# Side-chain swaps in a nanobody against a Gp49-like protein

The target is a Gp49-like PF05973 family protein from Selenomonas.

Target sequence: MNPVYEILMTEEVDDYIASLDEHAMTNKEAKQQLKRLYYQLELLEQLGTRAPKKICRYLRDDLWELRPGDDRIIFFVWQNGTIVLLHTFSKKSQKTPVQEIRTALRKKQQWEKDFSSR

Starting nanobody, numbered sequentially along the chain: QVQLVESGGGLVQAGDSLRLSCAASGLTFPYMTMGWFRQAPGREREFVASITRNGVPTYGTDSVKGRFAISRDNAKNTMYLQMNSLKPEDTAVYYCAATHFGVPGGNYRYWGQGTQVTVSS

Co-folded model of the target and the binder:
């Protein structure tokens, strides 16, 4: 199965996944969350922002969120079929807090600065 | 927990071929980008090649492109580096590395212990 989109991520998101992987050794909930996350990332690779709305949702300012369980990952569609996972947080309500959106925007701007010359 | 073990290194002569293998353990291998890095004595670690979970390769320098080929077999949880037309300049410790959905040549979270490749004239 060939992907349509390449997925990249910030160190924060990589740290989140690594933490789930470590906890999955002894914690069934962490293991289930990790499997759910990878399934959703596979859909994102194939469908991008056309992934089902229960897993992928538009926020604002070209930001989207992936919805693995009670966690959220904010991402954007970068250049040439690349999706960048920027910021992760645990969500207690259906509305994404403005602070998380602001953080993701700062990380998007930093990403674009760091990799604009590629 | 992901663990990576390299094998296939050794002493060869210039012009020879060698195939390195990286055996991975853990349930997450099929979801990872894999890479090969190398480090010669007194030099910084150098990106050699990476391969995405879907088999898309990226190579670090023109000098290895065309001589080296990276591949992976997700059913066997194994990544390979085929090295042809070896030169003394290829002498280094070769490291297998893995990360989640990362930039080729970027930071990798998991590392093997390395396997020595020595190419004599």
């Amino acid at each position: 199965m060939n992907p349509v989109y390449e997925i990249l991520m910030t160190e924060e998101v990589d740290d989140y996944i690594a933490s789930l992987d470590e906890h999955a050794m002894t914690n069934k909930e962490a293991k289930q969350q990790l499997k759910r996350l990878y399934y959703q990332l596979e859909l994102l690779e194939q469908l991008g922002t056309r992934a089902p709305k229960k897993i992928c949702r538009y926020l604002r300012d070209d930001l989207w969120e992936l919805r693995p369980g009670d966690d959220r990952i904010i991402f954007f569609v970068w250049q040439n079929g690349t999706i960048v996972l920027l910021h992760t947080f645990s969500k207690k309500s259906q509305k994404t807090p403005v602070q998380e959106i602001r953080t993701a925007l700062r990380k998007k701007q930093q990403w674009e600065k760091d990799f604009s010359s590629r | 927990q992901v663990q990576l073990v390299e094998s296939g290194g050794g002493l060869v002569q210039a012009g020879d071929s060698l195939r390195l293998s990286c055996a991975a353990s853990g349930l997450t291998f099929p979801y990872m980008t894999m890479g090969w890095f190398r480090q010669a004595p007194g030099r910084e670690r150098e990106f050699v090649a990476s391969i995405t979970r879907n088999g898309v390769p990226t190579y670090g320098t023109d000098s290895v492109k065309g001589r080296f080929a990276i591949s992976r077999d997700n059913a066997k949880n194994t990544m390979y580096l085929q090295m042809n037309s070896l030169k003394p300049e290829d002498t280094a410790v070769y490291y297998c590395a893995a990360t989640h959905f990362g930039v080729p040549g970027g930071n990798y979270r998991y590392w093997g212990q390395g396997t020595q490749v020595t190419v004599s004239s």

Every structure and outcome here is a computed prediction, not a laboratory measurement.

## Variant 1: P104A

The nanobody's Pro104, in CDR3, had no consistent contact with the target. With alanine there, predicted affinity rose, and this became the working design. Ala104 rested against the target's helical Trp111 and Phe115. Removing proline's rigid ring probably let the loop settle a small nonpolar group on this aromatic patch.

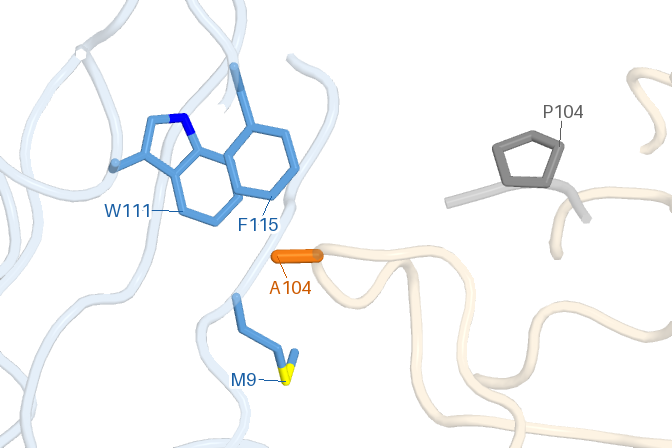
P104A near the target's Met9, Trp111 and Phe115, with the old side chain gray, the new one orange and target residues blue. Dashes in these pictures mark polar contacts in a single prediction; the text follows the consensus of the predictions, so the two can differ.

## Variant 2: R109K

Arg109 in CDR3 lay along the target's Asp14, Asp15 and Ala18, forming salt bridges with the aspartates. The lysine variant was predicted to bind far worse and had no reliable placement on the target. Lysine keeps the positive charge, so this acidic helix may need arginine's broad guanidinium group, which can span neighboring carboxylates.

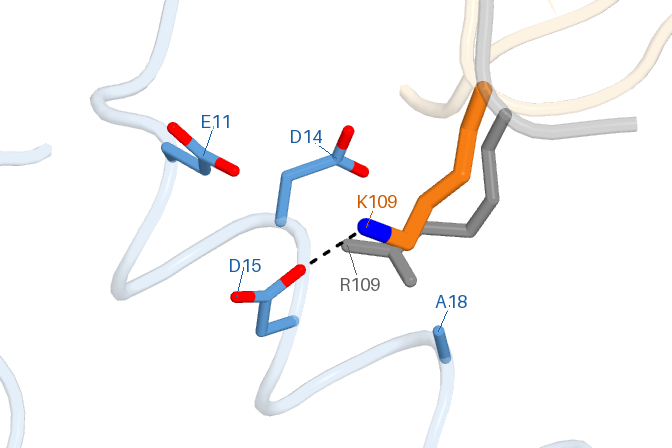
R109K beside the target's Glu11, Asp14, Asp15 and Ala18.

## Variant 3: Y110S

The nanobody's Tyr110, also in CDR3, only grazed the target's Ala18 and Asp21. The modelled interaction got weaker with serine, which made no lasting contact. The larger ring may have helped cover the interface edge or support the loop.

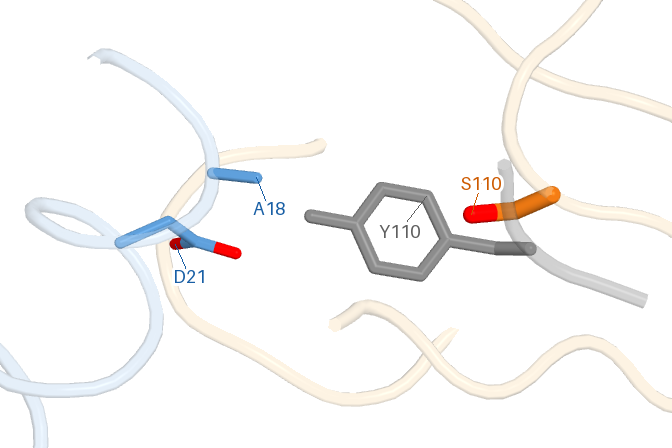
Y110S near the target's Ala18 and Asp21.

## Variant 4: M32R/N54F/R109K

Met32 in CDR1 brushed the target's Asp21, Asn54 in CDR2 leaned on its Pro3, and Arg109 paired with its Asp14 and Asp15. Predicted affinity fell sharply, and no dependable binding arrangement emerged. R109K had done as much alone, so the other swaps failed to rescue it and their own effects stayed unknown.

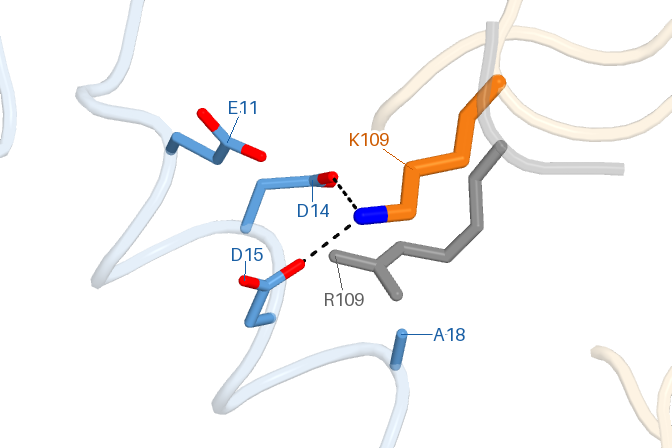
The R109K swap of this variant, with the target's Glu11, Asp14, Asp15 and Ala18.

## Variant 5: H100W/G102N/G105T

In CDR3, His100 hydrogen-bonded to the target's Asp14 and Tyr38 and touched its Ile17 and Ala18. Gly102 skimmed the target's Ile7 and Leu8, and Gly105 its Phe115. The combination was predicted to bind much worse, with its position on the target uncertain. Added bulk or lost glycine flexibility could have disturbed the loop, but no single swap could be blamed.

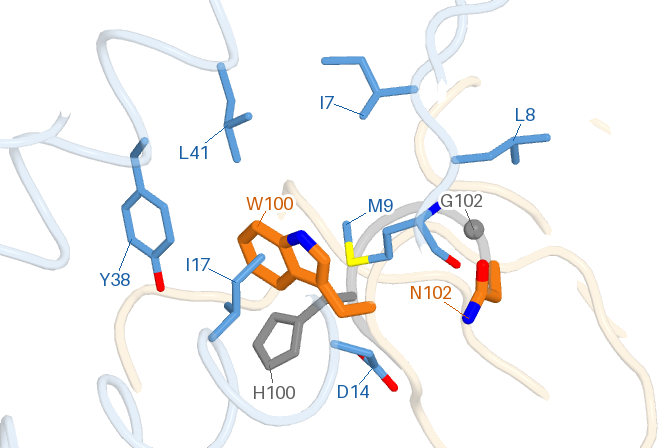
H100W and G102N among target residues including Ile7, Leu8, Asp14 and Tyr38.

## Variant 6: G102A

The nanobody's Gly102 made only faint contact with Ile7 and Leu8 on the target's strand. Alanine left predicted affinity essentially unchanged, and the working design kept glycine. Ala102 formed a main-chain hydrogen bond with the target's Met9, a kind of contact that needs no particular side chain.

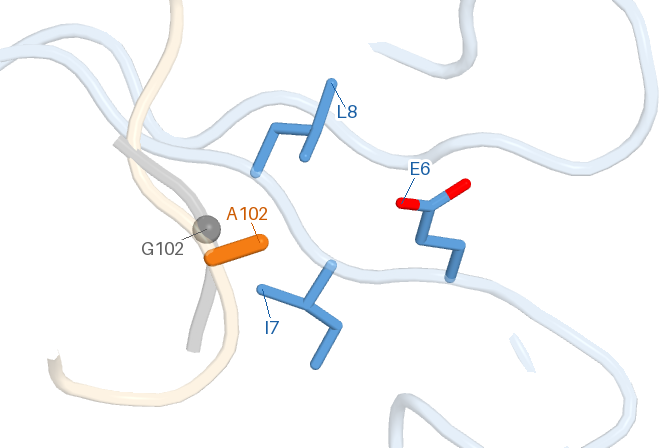
G102A beside the target's Glu6, Ile7 and Leu8.

## Variant 7: R109G

This swap removed the nanobody side chain that lay against the target's Ala18 and paired with its Asp14 and Asp15. The modelled interaction became far weaker, and the complex could not be placed with confidence. Glycine offers neither charge nor reach, so the result again suggested that Arg109 was an anchor.

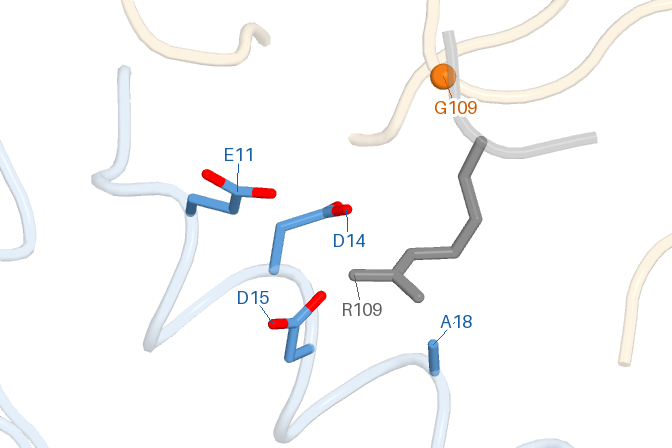
R109G with the target's Glu11, Asp14, Asp15 and Ala18.

## Variant 8: G102D

Aspartate replaced the nanobody's Gly102, with its light touch on the target's Ile7 and Leu8. This variant was predicted to bind better and became the working design.

Asp102 lay against the target's Glu6 and hydrogen-bonded to the backbone of its Ile7, partly through its own main chain. The nanobody's Leu27 gained a backbone hydrogen bond to the target's Asp21 and contact with Leu34, while His100 reached Met9 and Arg109 left Ala18. In this setting, better seating of the loops may have outweighed repulsion from the target's nearby Glu6 and Glu45.

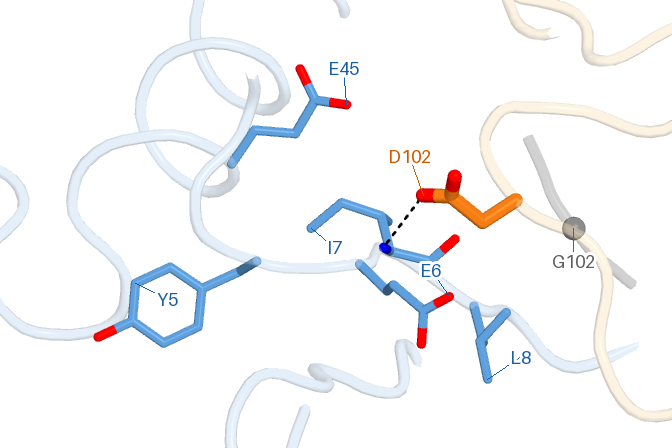
G102D near the target's Glu6, Ile7, Leu8 and Glu45.

## Variant 9: H100R

The nanobody's His100 now touched the target's Met9 and Ile17 and hydrogen-bonded to its Asp14. Predicted affinity dropped steeply with arginine. Arg100 made a salt bridge with Asp14 and contacted Ile17 and Ala18, but the nanobody's Leu27 lost its backbone bond to the target's Asp21. With these neighbors, accommodating the longer side chain may have unsettled CDR1.

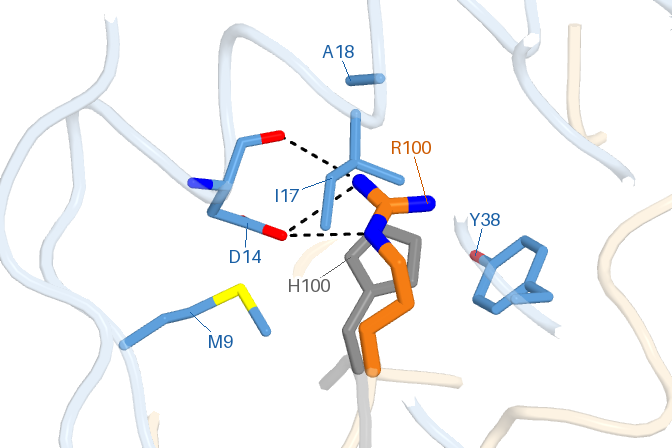
H100R among the target's Met9, Asp14, Ile17, Ala18 and Tyr38.

## Variant 10: R53L

Arg53 in CDR2 formed salt bridges with the target's helical Glu42 and Glu45. Leucine made the modelled interaction much weaker. It scarcely reached Glu45, and the nanobody shifted, with its Leu27 losing hold of the target's Asp21, Lys31 and Leu34. A nonpolar side chain cannot pair with glutamates, so the swap probably removed an anchor that helped orient the whole binder.

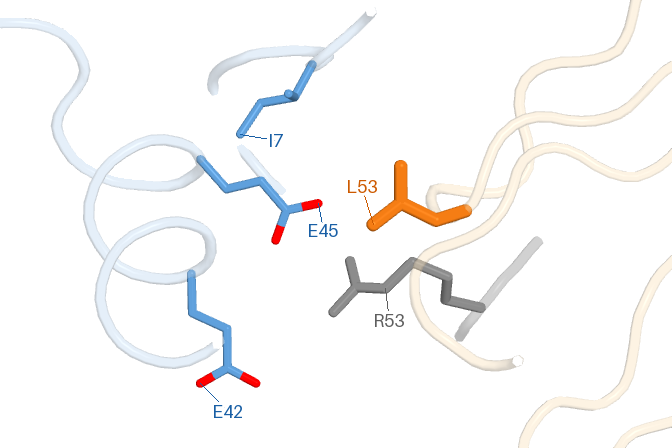
R53L near the target's Ile7, Glu42 and Glu45.

## Variant 11: D102E

The nanobody's Asp102 sat against the target's Glu6 and bonded to the Ile7 backbone. Lengthening it to glutamate lowered predicted affinity. Glu102 remained near Glu6 but touched Leu8 and made its main-chain bond with Met9, while the nanobody's Leu27 lost the target's Asp21 and Leu34. Alanine had bonded to Met9 harmlessly in an earlier background, so the likelier cost was giving up the seating that came with aspartate while keeping its charge.

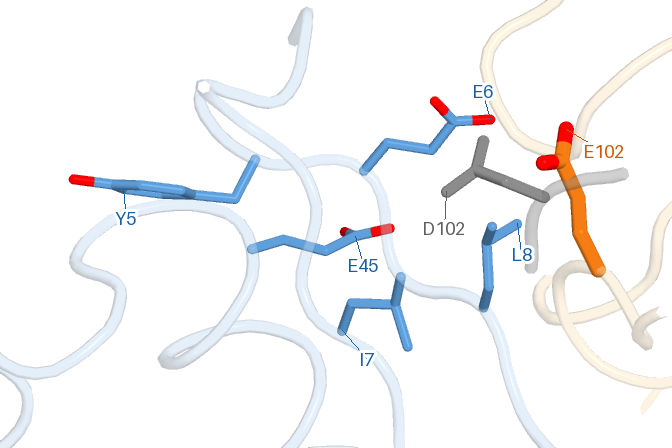
D102E beside the target's Glu6, Ile7, Leu8 and Glu45.

## Variant 12: V103Y

Val103 in CDR3 made only glancing contact with the target's Leu8. With tyrosine, the design was predicted to bind far worse. The ring found the target's Met9, Thr10 and Glu11, but the nanobody's His100 lost Met9, and its Leu27 lost Asp21 and Leu34. The bulky residue seemed to win its contacts by displacing more useful ones.

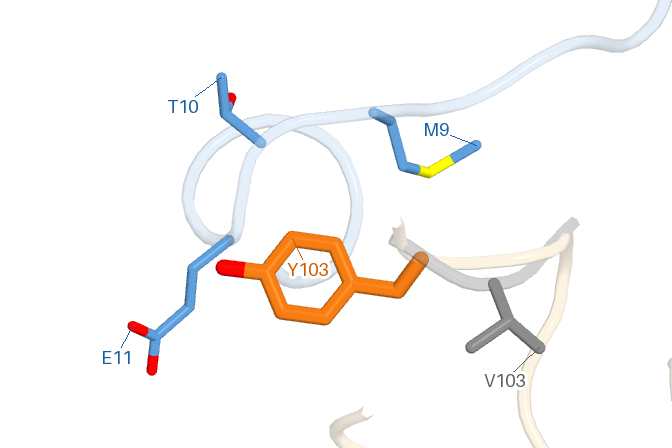
V103Y with the target's Met9, Thr10 and Glu11.

## Variant 13: F101I

Phe101 in CDR3 nestled among the target's Ile7, Tyr38, Leu41 and Glu45, between strand and helix. A large fall in predicted affinity followed the swap. Ile101 lay against Met9 and Glu11 instead, and the nanobody's Asp102 lost its contacts with the target's Glu6 and Ile7. The shorter, branched side chain probably could not fill the mostly hydrophobic site as a flat ring did.

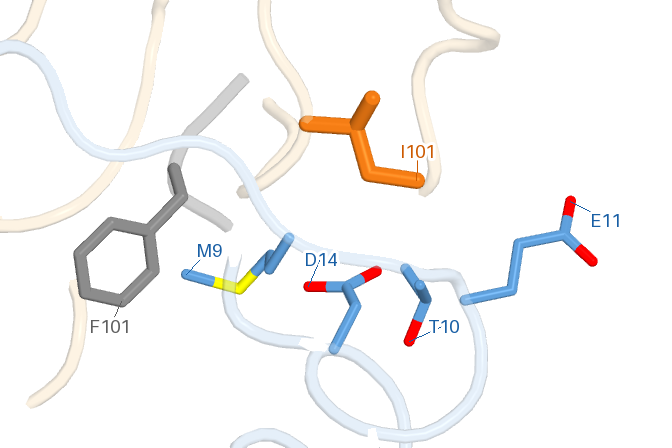
F101I near the target's Met9, Thr10, Glu11 and Asp14.

## Variant 14: T28S/Y31F/H100R

In CDR1, Thr28 touched the target's Asp21 and Tyr38, and Tyr31 also leaned on Tyr38. The nanobody's His100 contacted the target's Met9, Ile17 and Asp14. The modelled interaction got much stronger, making this the working design.

Ser28 hydrogen-bonded to Asp21 and Tyr38, and Phe31 lay against Tyr38 and Glu42. Arg100 ran along Met9, Ile17 and Ala18, formed salt bridges with both Asp14 and Asp21, and hydrogen-bonded to Tyr38. Since H100R alone had been harmful, the trimmed CDR1 side chains may have let arginine join a shared polar network. The contributions of T28S and Y31F were not separated.

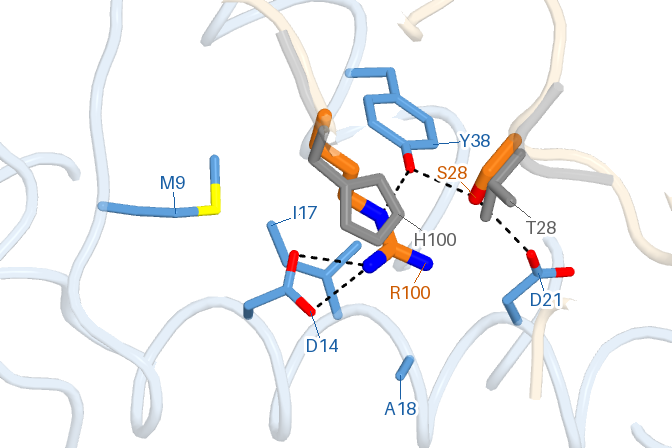
H100R and T28S with target residues including Asp14, Ile17, Asp21 and Tyr38.

## Variant 15: R100N/F101I/A104P

In CDR3, Arg100 linked the target's Asp14, Asp21 and Tyr38, Phe101 sat among its Ile7, Tyr38 and Leu41, and Ala104 touched its Leu8, Trp111 and Phe115. Together the swaps reduced predicted affinity greatly. Asn100 kept only contacts with Asp14 and Ile17, Ile101 lay along the target's strand, and Pro104 had no stable partner. Earlier variants had favored Phe101 and Ala104, so several losses probably added up.

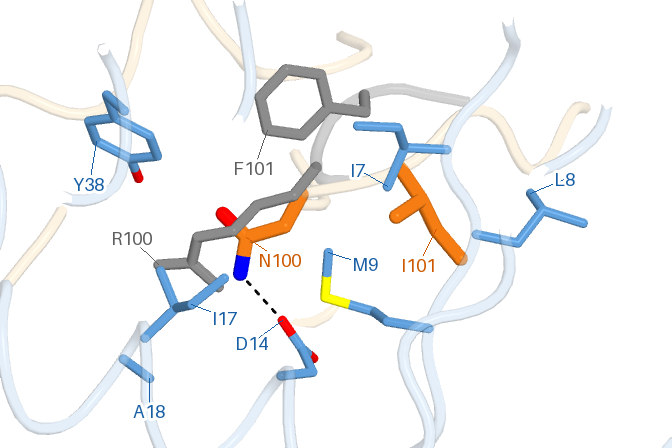
R100N and F101I among target residues including Ile7, Met9, Asp14 and Tyr38.

## Variant 16: R100H

This swap restored histidine where the nanobody's Arg100 bridged the target's Asp14 and Asp21, leaving Ser28 and Phe31 in place. The variant was predicted to bind worse. His100 hydrogen-bonded to Asp14 and Tyr38 but formed no salt bridges and missed Asp21. Arginine therefore helped alongside the altered CDR1, plausibly by spanning both aspartates, although it had hurt alongside the original loop.

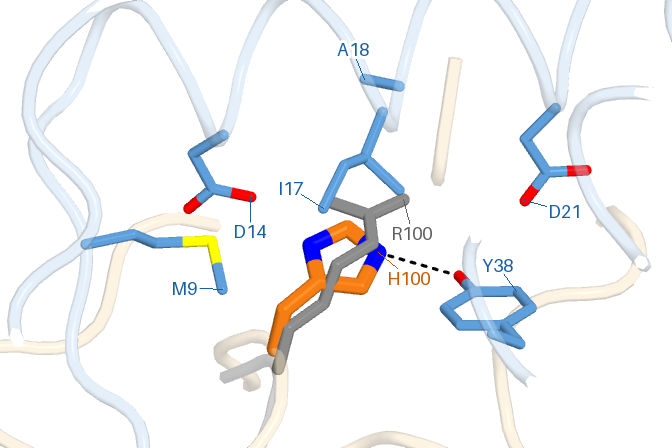
R100H with target residues including Asp14, Asp21 and Tyr38.

## Variant 17: S28R

The nanobody's Ser28 sat against the target's Tyr38 and hydrogen-bonded to it and to Asp21. Predicted affinity plunged with arginine, and no trustworthy complex emerged. Despite the nearby acid, a long cation may have crowded this spot or competed with the nanobody's Arg100.

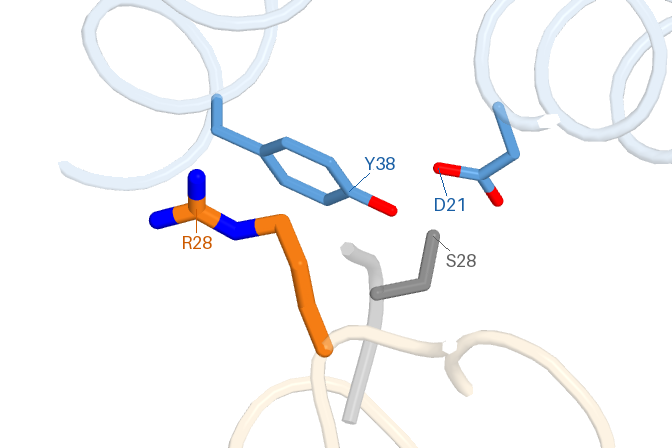
S28R beside the target's Asp21 and Tyr38.

## Variant 18: D102G

The nanobody's Asp102 still bonded to the target's Ile7 backbone, close to the like-charged Glu6 and Glu45. Returning to glycine left the modelled interaction about level, and aspartate stayed in the working design. Gly102 kept the main-chain bond to Ile7. Aspartate's earlier advantage had faded, perhaps because the later swaps now held the loops in place.

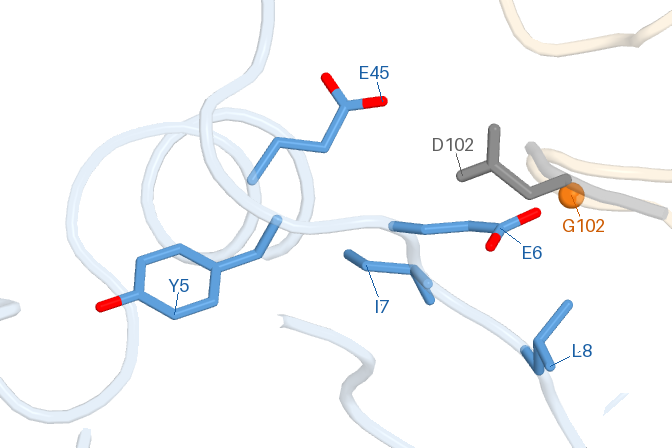
D102G near the target's Glu6, Ile7, Leu8 and Glu45.

## Variant 19: R109Y

The nanobody's Arg109 now formed salt bridges with the target's Glu11, Asp14 and Asp15. The tyrosine variant was predicted to bind far worse and lacked a convincing docked position. A neutral ring cannot balance these acids, and with lysine and glycine also disfavored, both arginine's charge and its shape appeared to matter.

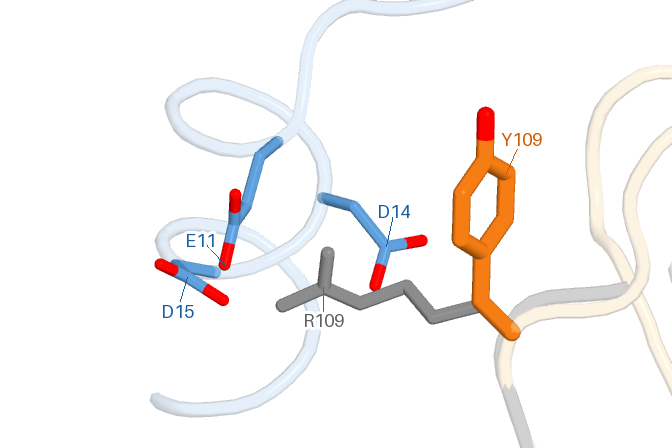
R109Y with the target's Glu11, Asp14 and Asp15.

## What the predictions favor for this target

The best design was variant 14, carrying T28S/Y31F/H100R/G102D/P104A. It had a confidently modelled interface and was predicted to bind far better than the starting nanobody.

Final sequence: QVQLVESGGGLVQAGDSLRLSCAASGLSFPFMTMGWFRQAPGREREFVASITRNGVPTYGTDSVKGRFAISRDNAKNTMYLQMNSLKPEDTAVYYCAATRFDVAGGNYRYWGQGTQVTVSS

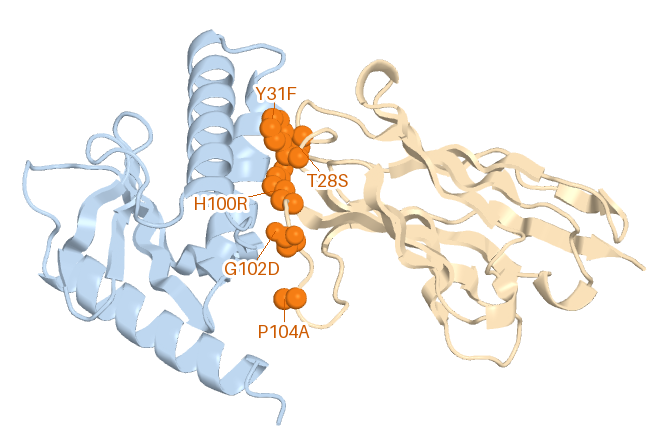
The whole final complex, with the target pale blue, the nanobody pale orange and side chains that differ from the start as orange spheres.

The predictions favor arginines facing the target's acidic helices: nanobody Arg109 for Glu11, Asp14 and Asp15, and Arg53 for Glu42 and Glu45. Nanobody Arg100 suits the target's Asp14 and Asp21, but helped only in company with the small, polar Ser28 and aromatic Phe31, which both meet the target's Tyr38.

The hydrophobic sites favor matched shapes: the nanobody's Phe101 ring among the target's Ile7, Tyr38 and Leu41, and its small Ala104 against Leu8, Trp111 and Phe115. Binder position 102 pairs with the target's strand backbone, where aspartate and glycine ultimately served equally. At the edges, the nanobody's Tyr110 is worth keeping, as is its Leu27 backbone bond to the target's Asp21, which many poorer variants lost.

On the binder, the predictions argue against replacing Arg53 or Arg109, and against arginine at 28, isoleucine at 101, glutamate at 102, tyrosine at 103, proline at 104 and serine at 110. They favor new contacts that leave the existing anchors seated.